Biochemist: What surface of the target does this nanobody cover?

Structural biologist: In the model, it lies across several helices and the neighbouring loops of a DinB-like domain-containing protein from Actinomycetes, a surface that mixes aromatic and charged side chains. Every structure and outcome here is a computer prediction, with no laboratory measurement behind it.

Biochemist: The target sequence is: MADMIVPDPVTRDILAAFENVRYQLFGRLEGLTDAEYHWEPVGDCIGIRPGDDGLFRVATLFPESSPEAPDPVTTIAWRIWHIGNLCLRGYVIYLFDDVPDYGDRDVWPGTAKEGIQALAEDWEHFISRIAALGDKRLLAPIGMGPGGWADETYLKLALHALKEVTHHGGEIGLLRDLYLREGV

The starting nanobody, numbered sequentially along its chain, is: QVQLVESGGGLVQAGGSLRLSCAASGNLDNVLLSGWYRQTPGSQRELVATIKPGPDDDAGNTNYVDSVKGRFTISGDNAKNTVYLQMSSLKPEDTAVYYCNLDIRRGGLDDVDIYWGQGTQVTVSS

Backbone model:
């Protein structure tokens, strides 16, 4: 009489992986100050800065400016924006039908507390949509999005997102460790 | 290098209609999303409507904020690189500056440039 069917085992394991990364990342963000959030360890960093309208924006969202070679160093604020807005929020916007009402996408909070809250919201919006798919839909083609993404599965999207949050989450942790050791 | 130019705004009486146009130029490869946002003084731009590129079934590729559903229609003309917002049954609360938006993928899915037009004023008088 044992249940031979595990409901949505791929979805379950994906969600568990995301919860592990979420726990690690948000744990590393506990107590983050605005000084840490905006810290520029080297000259010519890319960060989140006030624009002409007083709202904080990422410079790369304005008229084209070429990145300097080598790849520029970015702030913790930029990394949080990249994970939350450009990755997780973007995936919801481009690849799902039910899109929340987002405000101006190139605006991001200038304070650590609000930036972390925005990341948590974008994380929840993405994860809730992955969770709602179930394995059958997760393993099927997305059916929308340019650049070949319409032919990719939602599983591939979930794995891509996991890589992005893990990769950049590690960078955030390292930047904070450097800040605390440099005595800035 | 992408430019967006909005047109079609103006003053209209409540219950009236306007059609906004957004003409895009420059490197338009790999558009992910086109949209209209609006802004009142002291607020962030808020979503009005979006349209995704996709198959012939454009109805599934559009999204609207609840306050404009059934009154506004977003559409595109790929031959003219133009996105439209047909607004009908206009209300005073629709008064705002309307901005055209374009999201373009430049590499991976999370390598995206976000472009905005300069905005066009819509004023709905009671």
């Amino acid at each position: 009489m044992a249940d031979m069917i595990v409901p949505d085992p791929v979805t379950r394991d994906i969600l568990a992986a995301f919860e592990n990364v979420r726990y690690q990342l948000f744990g590393r963000l506990e107590g983050l100050t605005d000084a840490e959030y905006h810290w520029e360890p080297v000259g010519d960093c890319i960060g989140i800065r006030p624009g002409d309208d007083g709202l904080f924006r990422v410079a790369t969202l304005f008229p084209e400016s070429s990145p300097e070679a080598p790849d520029p160093v970015t702030t913790i604020a930029w990394r949080i924006w990249h994970i939350g807005n450009l990755c997780l929020r973007g995936y919801v916007i481009y690849l799902f039908d039910d899109v929340p009402d987002y405000g101006d996408r190139d605006v991001w909070p200038g304070t650590a507390k609000e930036g972390i809250q925005a990341l948590a919201e974008d994380w929840e919006h993405f994860i809730s949509r992955i969770a709602a798919l179930g394995d059958k839909r997760l393993l099927a083609p997305i059916g929308m999005g340019p650049g070949g993404w319409a032919d990719e599965t939602y599983l591939k999207l979930a794995l891509h997102a996991l890589k992005e949050v893990t990769h950049h989450g590690g960078e955030i942790g390292l930047l904070r460790d450097l800040y605390l050791r440099e005595g800035v | 290098q992408v430019q967006l130019v909005e047109s079609g705004g103006g003053l209209v009486q409540a219950g009236g209609s306007l059609r906004l146009s957004c003409a895009a130029s420059g490197n338009l490869d790999n558009v992910l999303l086109s949209g209209w946002y609006r802004q009142t003084p002291g607020s962030q731009r808020e979503l009005v409507a979006t349209i995704k590129p996709g198959p012939d079934d454009d109805a599934g590729n559009t999204n609207y904020v609840d306050s404009v559903k059934g009154r506004f229609t977003i559409s595109g003309d790929n031959a003219k690189n133009t996105v439209y917002l047909q607004m009908s049954s206009l209300k005073p609360e629709d008064t705002a500056v309307y901005y055209c938006n374009l999201d373009i993928r430049r590499g991976g899915l999370d390598d995206v440039d976000i472009y905005w037009g300069q905005g066009t004023q819509v004023t709905v008088s009671s």

Call the best design so far the template. The first trial changes the binder's leucine 32 to alanine, arginine 105 to glutamate and isoleucine 114 to phenylalanine. What happens?

Structural biologist: Leu32 rests on target Tyr94 and Pro146, binder Arg105 grazes target Pro146 and Gly147, and Ile114 meets the target's own Arg105. The variant comes out far behind in the prediction. It has no reliable placement, and no single change can be blamed.

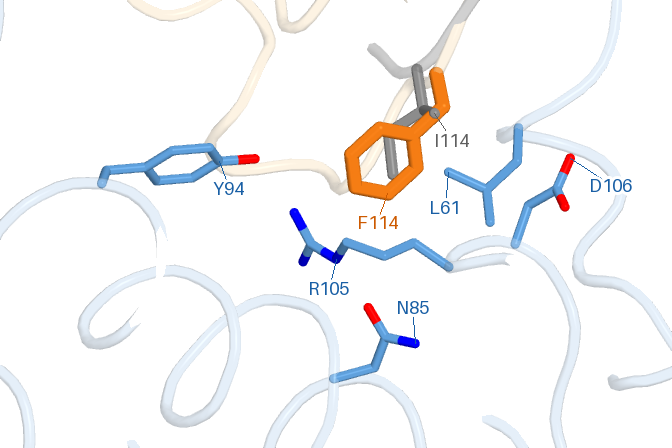
Isoleucine 114 to phenylalanine is overlaid on the template's pose, with the old side chain gray, the new one orange and target residues, including Arg105, blue. Here and below, any dashes link polar atoms that lie close in one sampled model; only those that persist from model to model count as bonds in the text.

Biochemist: What about leucine 109 to aspartate, in CDR3?

Structural biologist: Leu109 nestles against target Tyr91, Leu95 and Trp149. Binding is predicted to be much weaker. No convincing complex emerges, probably because burying a charge in that hydrophobic patch is costly.

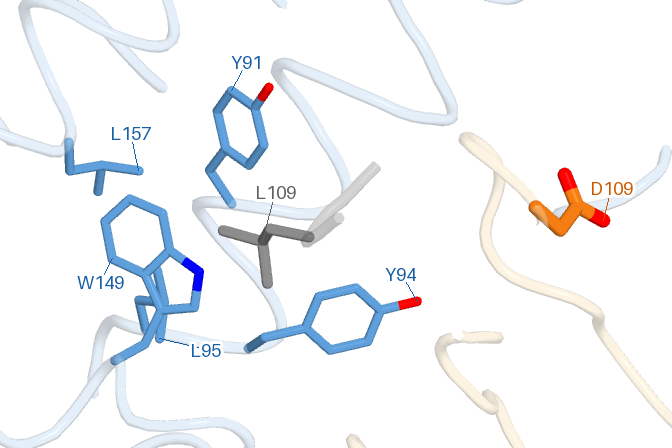
Leucine 109 to aspartate is overlaid on the template's pose near target Tyr91, Leu95 and Trp149.

Biochemist: And leucine 32 to asparagine, leucine 109 to phenylalanine and aspartate 113 to asparagine?

Structural biologist: The leucines make the hydrophobic contacts just described, while Asp113 brushes target Thr60. This is expected to be a far weaker binder. Its position is uncertain. A polar residue at 32 may suit target Tyr94 poorly, but that change is not isolated.

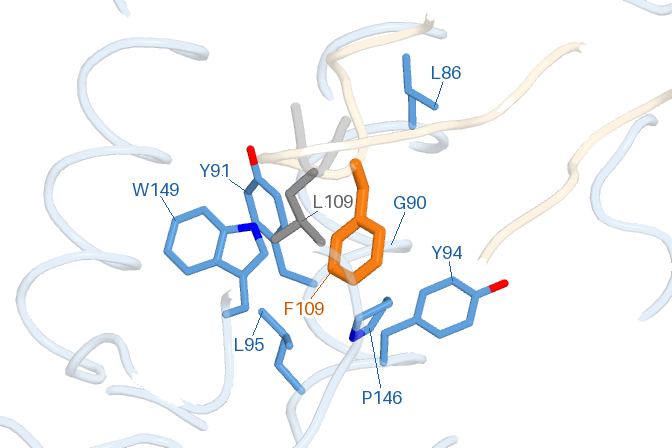
Leucine 109 to phenylalanine appears with target Tyr91, Tyr94 and Trp149.

Biochemist: How does valine 112 to threonine fare?

Structural biologist: Val112 leans on target Tyr94. The prediction puts the variant far behind, with no dependable pose. Threonine has nearly valine's shape, so the likely trouble is a hydroxyl replacing a methyl beside the ring.

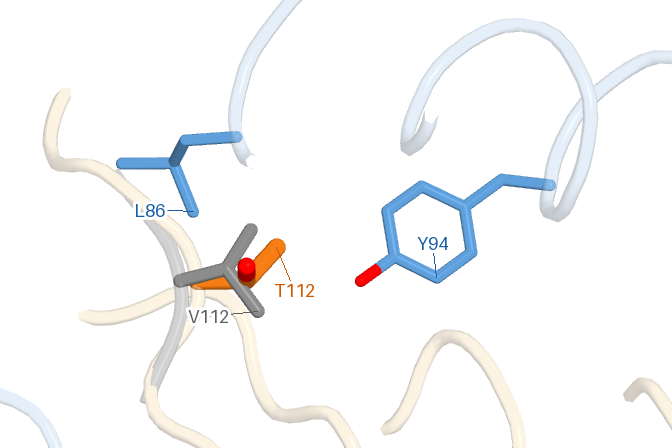
Valine 112 to threonine is overlaid on the template's pose beside target Leu86 and Tyr94.

Biochemist: Next are lysine 52 to tyrosine, arginine 105 to leucine and aspartate 110 to threonine.

Structural biologist: Lys52, in CDR2, hydrogen-bonds to the target backbone at Ile93, Tyr94 and Phe96, while binder Arg105 is peripheral. Asp110 lies against target Cys87 and Glu164 and hydrogen-bonds to Tyr91 and His160. Much weaker binding is predicted. The model cannot place this variant confidently, perhaps because polar anchors are removed.

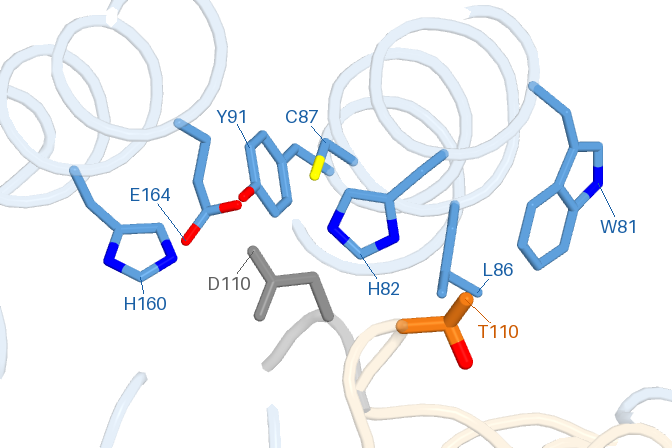
Aspartate 110 to threonine is overlaid on the template's pose near target Tyr91, His160 and Glu164.

Biochemist: What of aspartate 110 to tyrosine with valine 112 to phenylalanine?

Structural biologist: Asp110 makes those hydrogen bonds despite the like charge of target Glu164 nearby, and Val112 touches target Tyr94. The pair comes out behind in the prediction. Tyr110 contacts target Tyr91, Trp149, Leu157 and His160, and Phe112 meets target Leu86 and Tyr94. However, the hydrogen bonds vanish and binder Leu109 leaves target Tyr91 and Leu95, suggesting that the rings crowd it out.

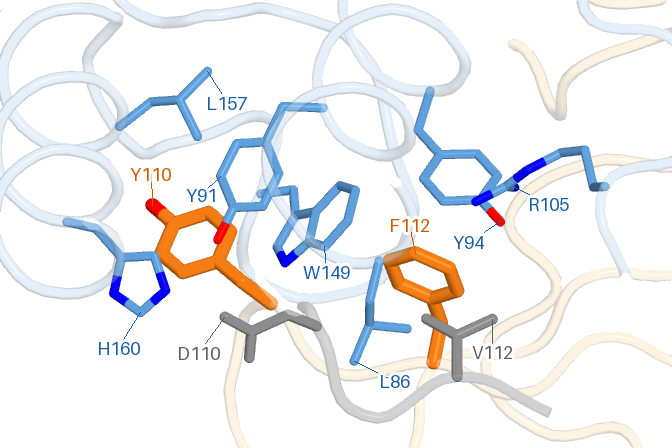
Aspartate 110 to tyrosine and valine 112 to phenylalanine appear with target Leu86, Tyr91, Tyr94 and His160.

Biochemist: And aspartate 103 to glutamine with isoleucine 114 to valine?

Structural biologist: Asp103 hydrogen-bonds to target Tyr94 and forms a salt bridge with target Arg105, which Ile114 also touches. The variant is expected to be a much weaker binder. Its pose is unresolved, though losing the charge pair is a plausible cause.

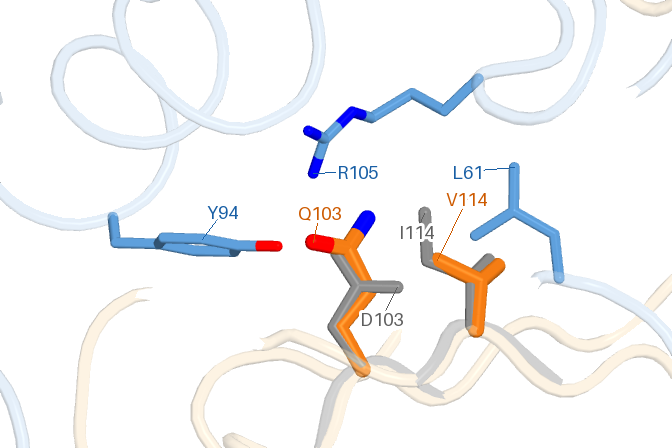
Aspartate 103 to glutamine and isoleucine 114 to valine are overlaid on the template's pose near target Tyr94 and Arg105.

Biochemist: What does aspartate 103 to threonine do alone?

Structural biologist: It replaces that same partner of target Tyr94 and Arg105, and falls far behind in the prediction. No trustworthy pose results. Since this change stands alone, it suggests that the carboxylate matters.

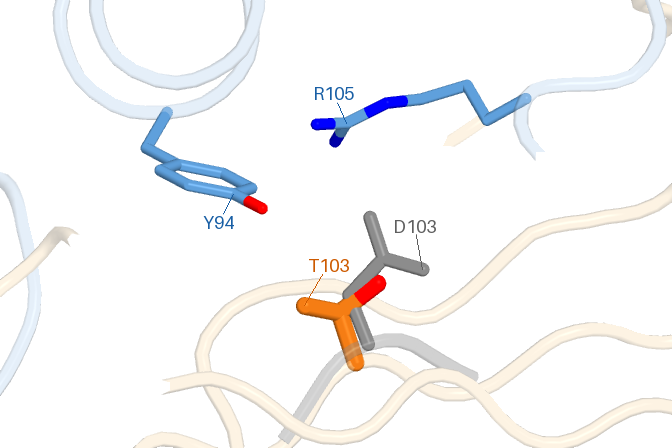
Aspartate 103 to threonine appears beside target Tyr94 and Arg105.

Biochemist: How about aspartate 111 to asparagine with isoleucine 114 to phenylalanine?

Structural biologist: Asp111 has no consistent target contact, and Ile114 rests on target Arg105. This design is predicted to bind more tightly and becomes the template. Phe114 keeps that contact and adds target Leu86 and Asp106, while Asn111 stays unengaged. The ring probably fills space better, although removing a negative charge could also help. Phe114 alone therefore seems unlikely to explain the first trial.

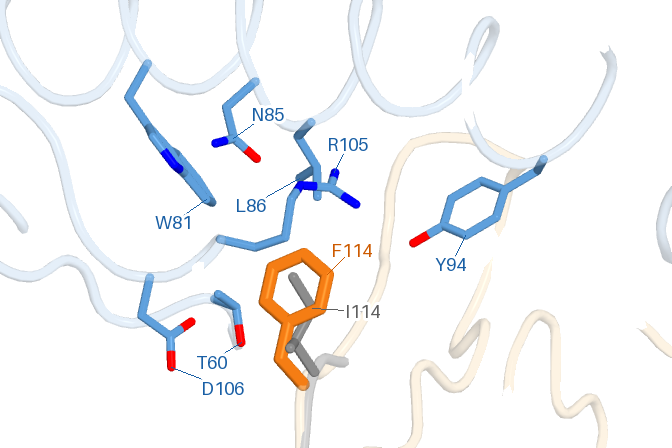
Isoleucine 114 to phenylalanine appears with target Leu86, Arg105 and Asp106.

Biochemist: On that template, what about leucine 109 to phenylalanine?

Structural biologist: Leu109 here touches target Tyr91, Leu95, Pro146 and Trp149. Predicted binding is about the same, so the template stays. Phe109 contacts target Trp149 and His160, apparently trading one set of contacts for a comparable one.

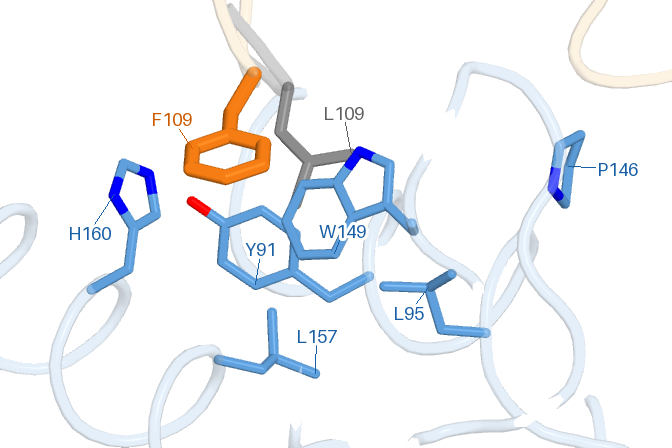
Leucine 109 to phenylalanine appears with target Tyr91, Trp149 and His160.

Biochemist: And aspartate 103 to glutamate?

Structural biologist: Asp103 still links target Tyr94 and Arg105. Glutamate comes out ahead in the prediction and is carried forward. It preserves the hydrogen bond and salt bridge and now lies along target Arg105. Binder Leu109 also gains target Tyr94, and Phe114 gains target Trp81. The same charge with longer reach may let the loop settle better.

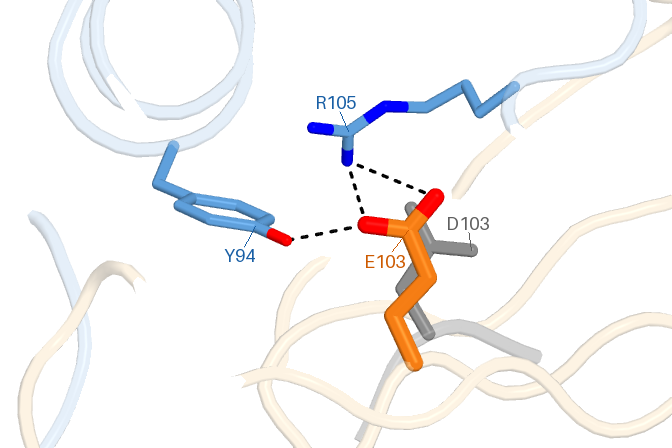
Aspartate 103 to glutamate appears beside target Tyr94 and Arg105.

Biochemist: Next come proline 53 to glycine, aspartate 56 to asparagine and leucine 109 to phenylalanine.

Structural biologist: Neither CDR2 residue steadily touches the target, while Leu109 meets target Tyr91, Tyr94, Leu95 and Trp149. The result is expected to be a stronger binder, and all three changes enter the template. Phe109 keeps those partners. Binder Asn61 gains a hydrogen bond to target Asp97, and binder Arg105 one to the backbone of target Gly147, though Lys52 loses its bond to target Tyr94. Gly53 and Asn56 remain unengaged, so any benefit from them is probably indirect, and the credit cannot be divided.

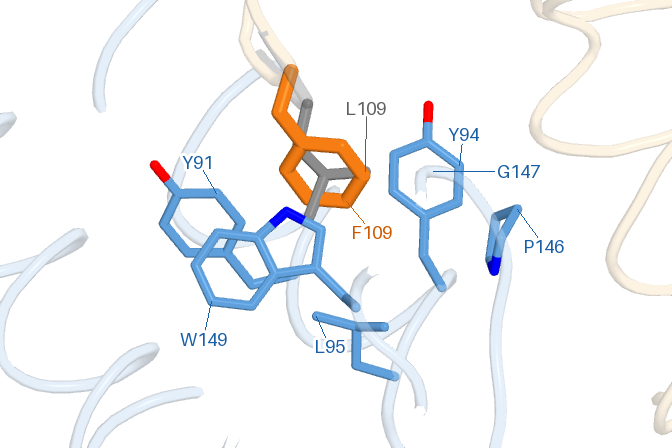
Leucine 109 to phenylalanine appears among target Tyr91, Tyr94, Leu95 and Trp149.

Biochemist: What follows from aspartate 113 to leucine and phenylalanine 114 to tyrosine?

Structural biologist: Asp113 now touches target Leu61 and hydrogen-bonds to the backbone of Phe62. Phe114 sits among target Thr60, Trp81, Leu86 and Arg105. The variant is predicted to bind far more weakly. Leu113 loses the backbone bond, and Tyr114 hydrogen-bonds to target Asn85 and Arg105 but abandons Thr60, Trp81 and Leu86. The new bonds apparently cannot repay those losses.

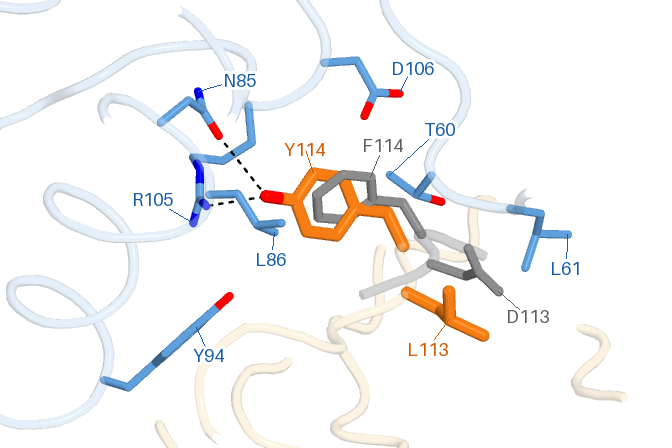
Aspartate 113 to leucine and phenylalanine 114 to tyrosine appear with target Leu61, Asn85 and Arg105.

Biochemist: And glutamate 103 to aspartate, phenylalanine 109 to leucine and phenylalanine 114 to isoleucine?

Structural biologist: Glu103 holds target Tyr94 and Arg105, and the rings occupy the patches around target Trp149 and Trp81. Restoring these starting residues lands far behind in the prediction. Asp103 keeps the salt bridge, but Leu109 loses steady contact, and Ile114 gives up target Trp81 and Leu86. Reduced hydrophobic packing is the likely cause.

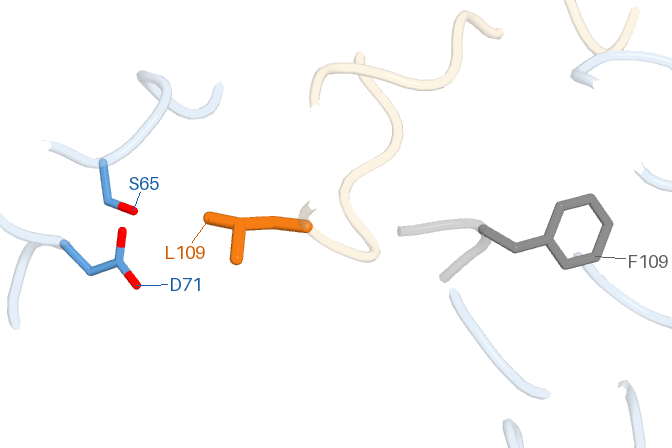
Phenylalanine 109 to leucine appears near target Ser65 and Asp71, with the old binder overlaid on the new pose.

Biochemist: What about phenylalanine 109 to isoleucine with aspartate 110 to proline?

Structural biologist: Both old residues touch target Tyr91, and Asp110 also bonds to target His160. A much weaker binder is expected. Ile109 moves to target Asp71 and Trp78, and Pro110 to target Trp78 and Trp81. Proline restricts the backbone and cannot make aspartate's hydrogen bonds, which may redirect the loop.

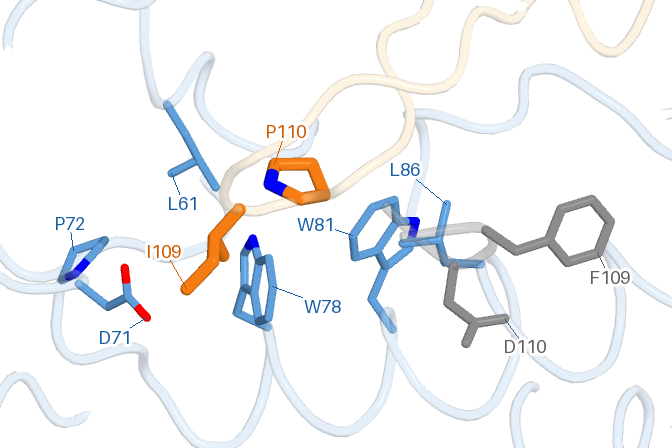
Phenylalanine 109 to isoleucine and aspartate 110 to proline appear near target Asp71, Trp78 and Trp81, with the old binder overlaid on the new pose.

Biochemist: And aspartate 110 to glutamate with valine 112 to glutamate?

Structural biologist: Asp110 sits by target Tyr91, His160 and Glu164, while Val112 now only skims target Leu86 and Tyr94. The pair comes out far behind in the prediction, without a credible pose. A longer acid might press toward target Glu164, or a charge at 112 might suit its hydrophobic neighbours poorly.

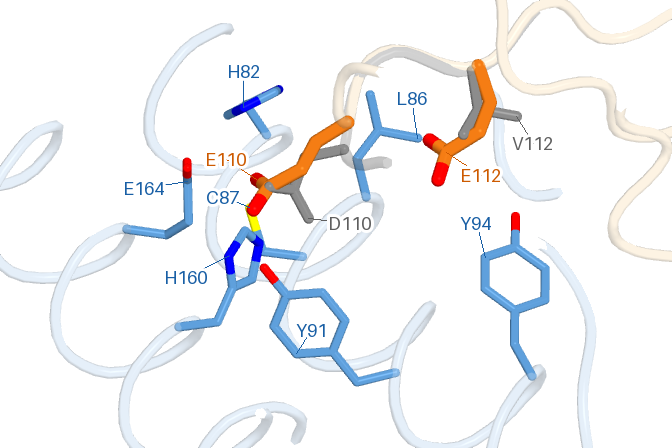
Aspartate 110 to glutamate and valine 112 to glutamate are overlaid on the template's pose near target Leu86, Tyr94 and Glu164.

Biochemist: How do leucine 32 to methionine and tyrosine 115 to serine fare?

Structural biologist: Leu32 touches target Tyr94 and Pro146, and Tyr115 touches target Leu61. Predicted binding is essentially unchanged, so the template stays. Met32 keeps both partners, Ser115 makes no lasting contact, and binder Arg105 loses its bond to target Gly147. Those lost contacts seem dispensable.

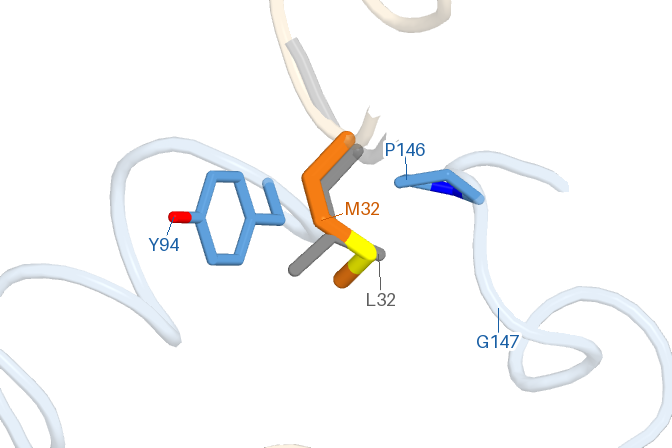
Leucine 32 to methionine appears beside target Tyr94, Pro146 and Gly147.

Biochemist: Which design is best overall?

Structural biologist: The one combining proline 53 to glycine, aspartate 56 to asparagine, aspartate 103 to glutamate, leucine 109 to phenylalanine, aspartate 111 to asparagine and isoleucine 114 to phenylalanine. It is predicted to bind far more tightly than the start, with a confidently modelled interface.

Its sequence is: QVQLVESGGGLVQAGGSLRLSCAASGNLDNVLLSGWYRQTPGSQRELVATIKGGPNDDAGNTNYVDSVKGRFTISGDNAKNTVYLQMSSLKPEDTAVYYCNLEIRRGGFDNVDFYWGQGTQVTVSS

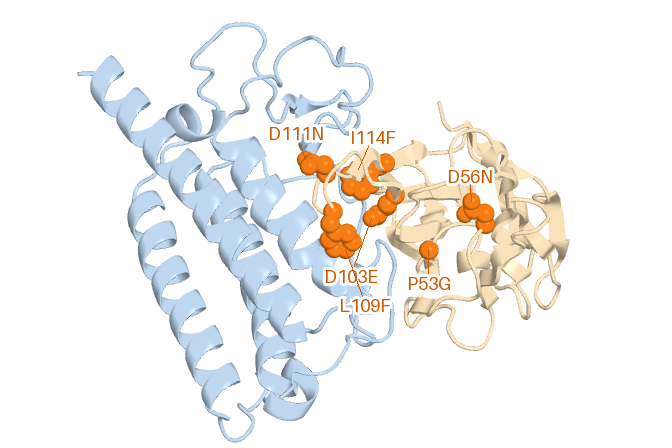
The final complex shows the target in pale blue and the binder in pale orange, with changed side chains as orange spheres.

Biochemist: So what does this target want from a binder?

Structural biologist: The predictions favor a CDR3 combining polar anchors with hydrophobic packing. That means an acid at 103, preferably glutamate, for target Tyr94 and Arg105, and aspartate at 110 for target Tyr91 and His160. They favor phenylalanine at 114 against target Trp81 and Leu86, and phenylalanine or, depending on context, leucine at 109 by target Trp149. Around target Tyr94, they support keeping the binder's Val112, Lys52 and a hydrophobic residue at 32, though the evidence for the latter two comes from combined changes. They disfavor neutral residues at 103, aspartate at 109 and polar residues at 112, along with combinations that replace Asp110 or pair Leu113 with Tyr114.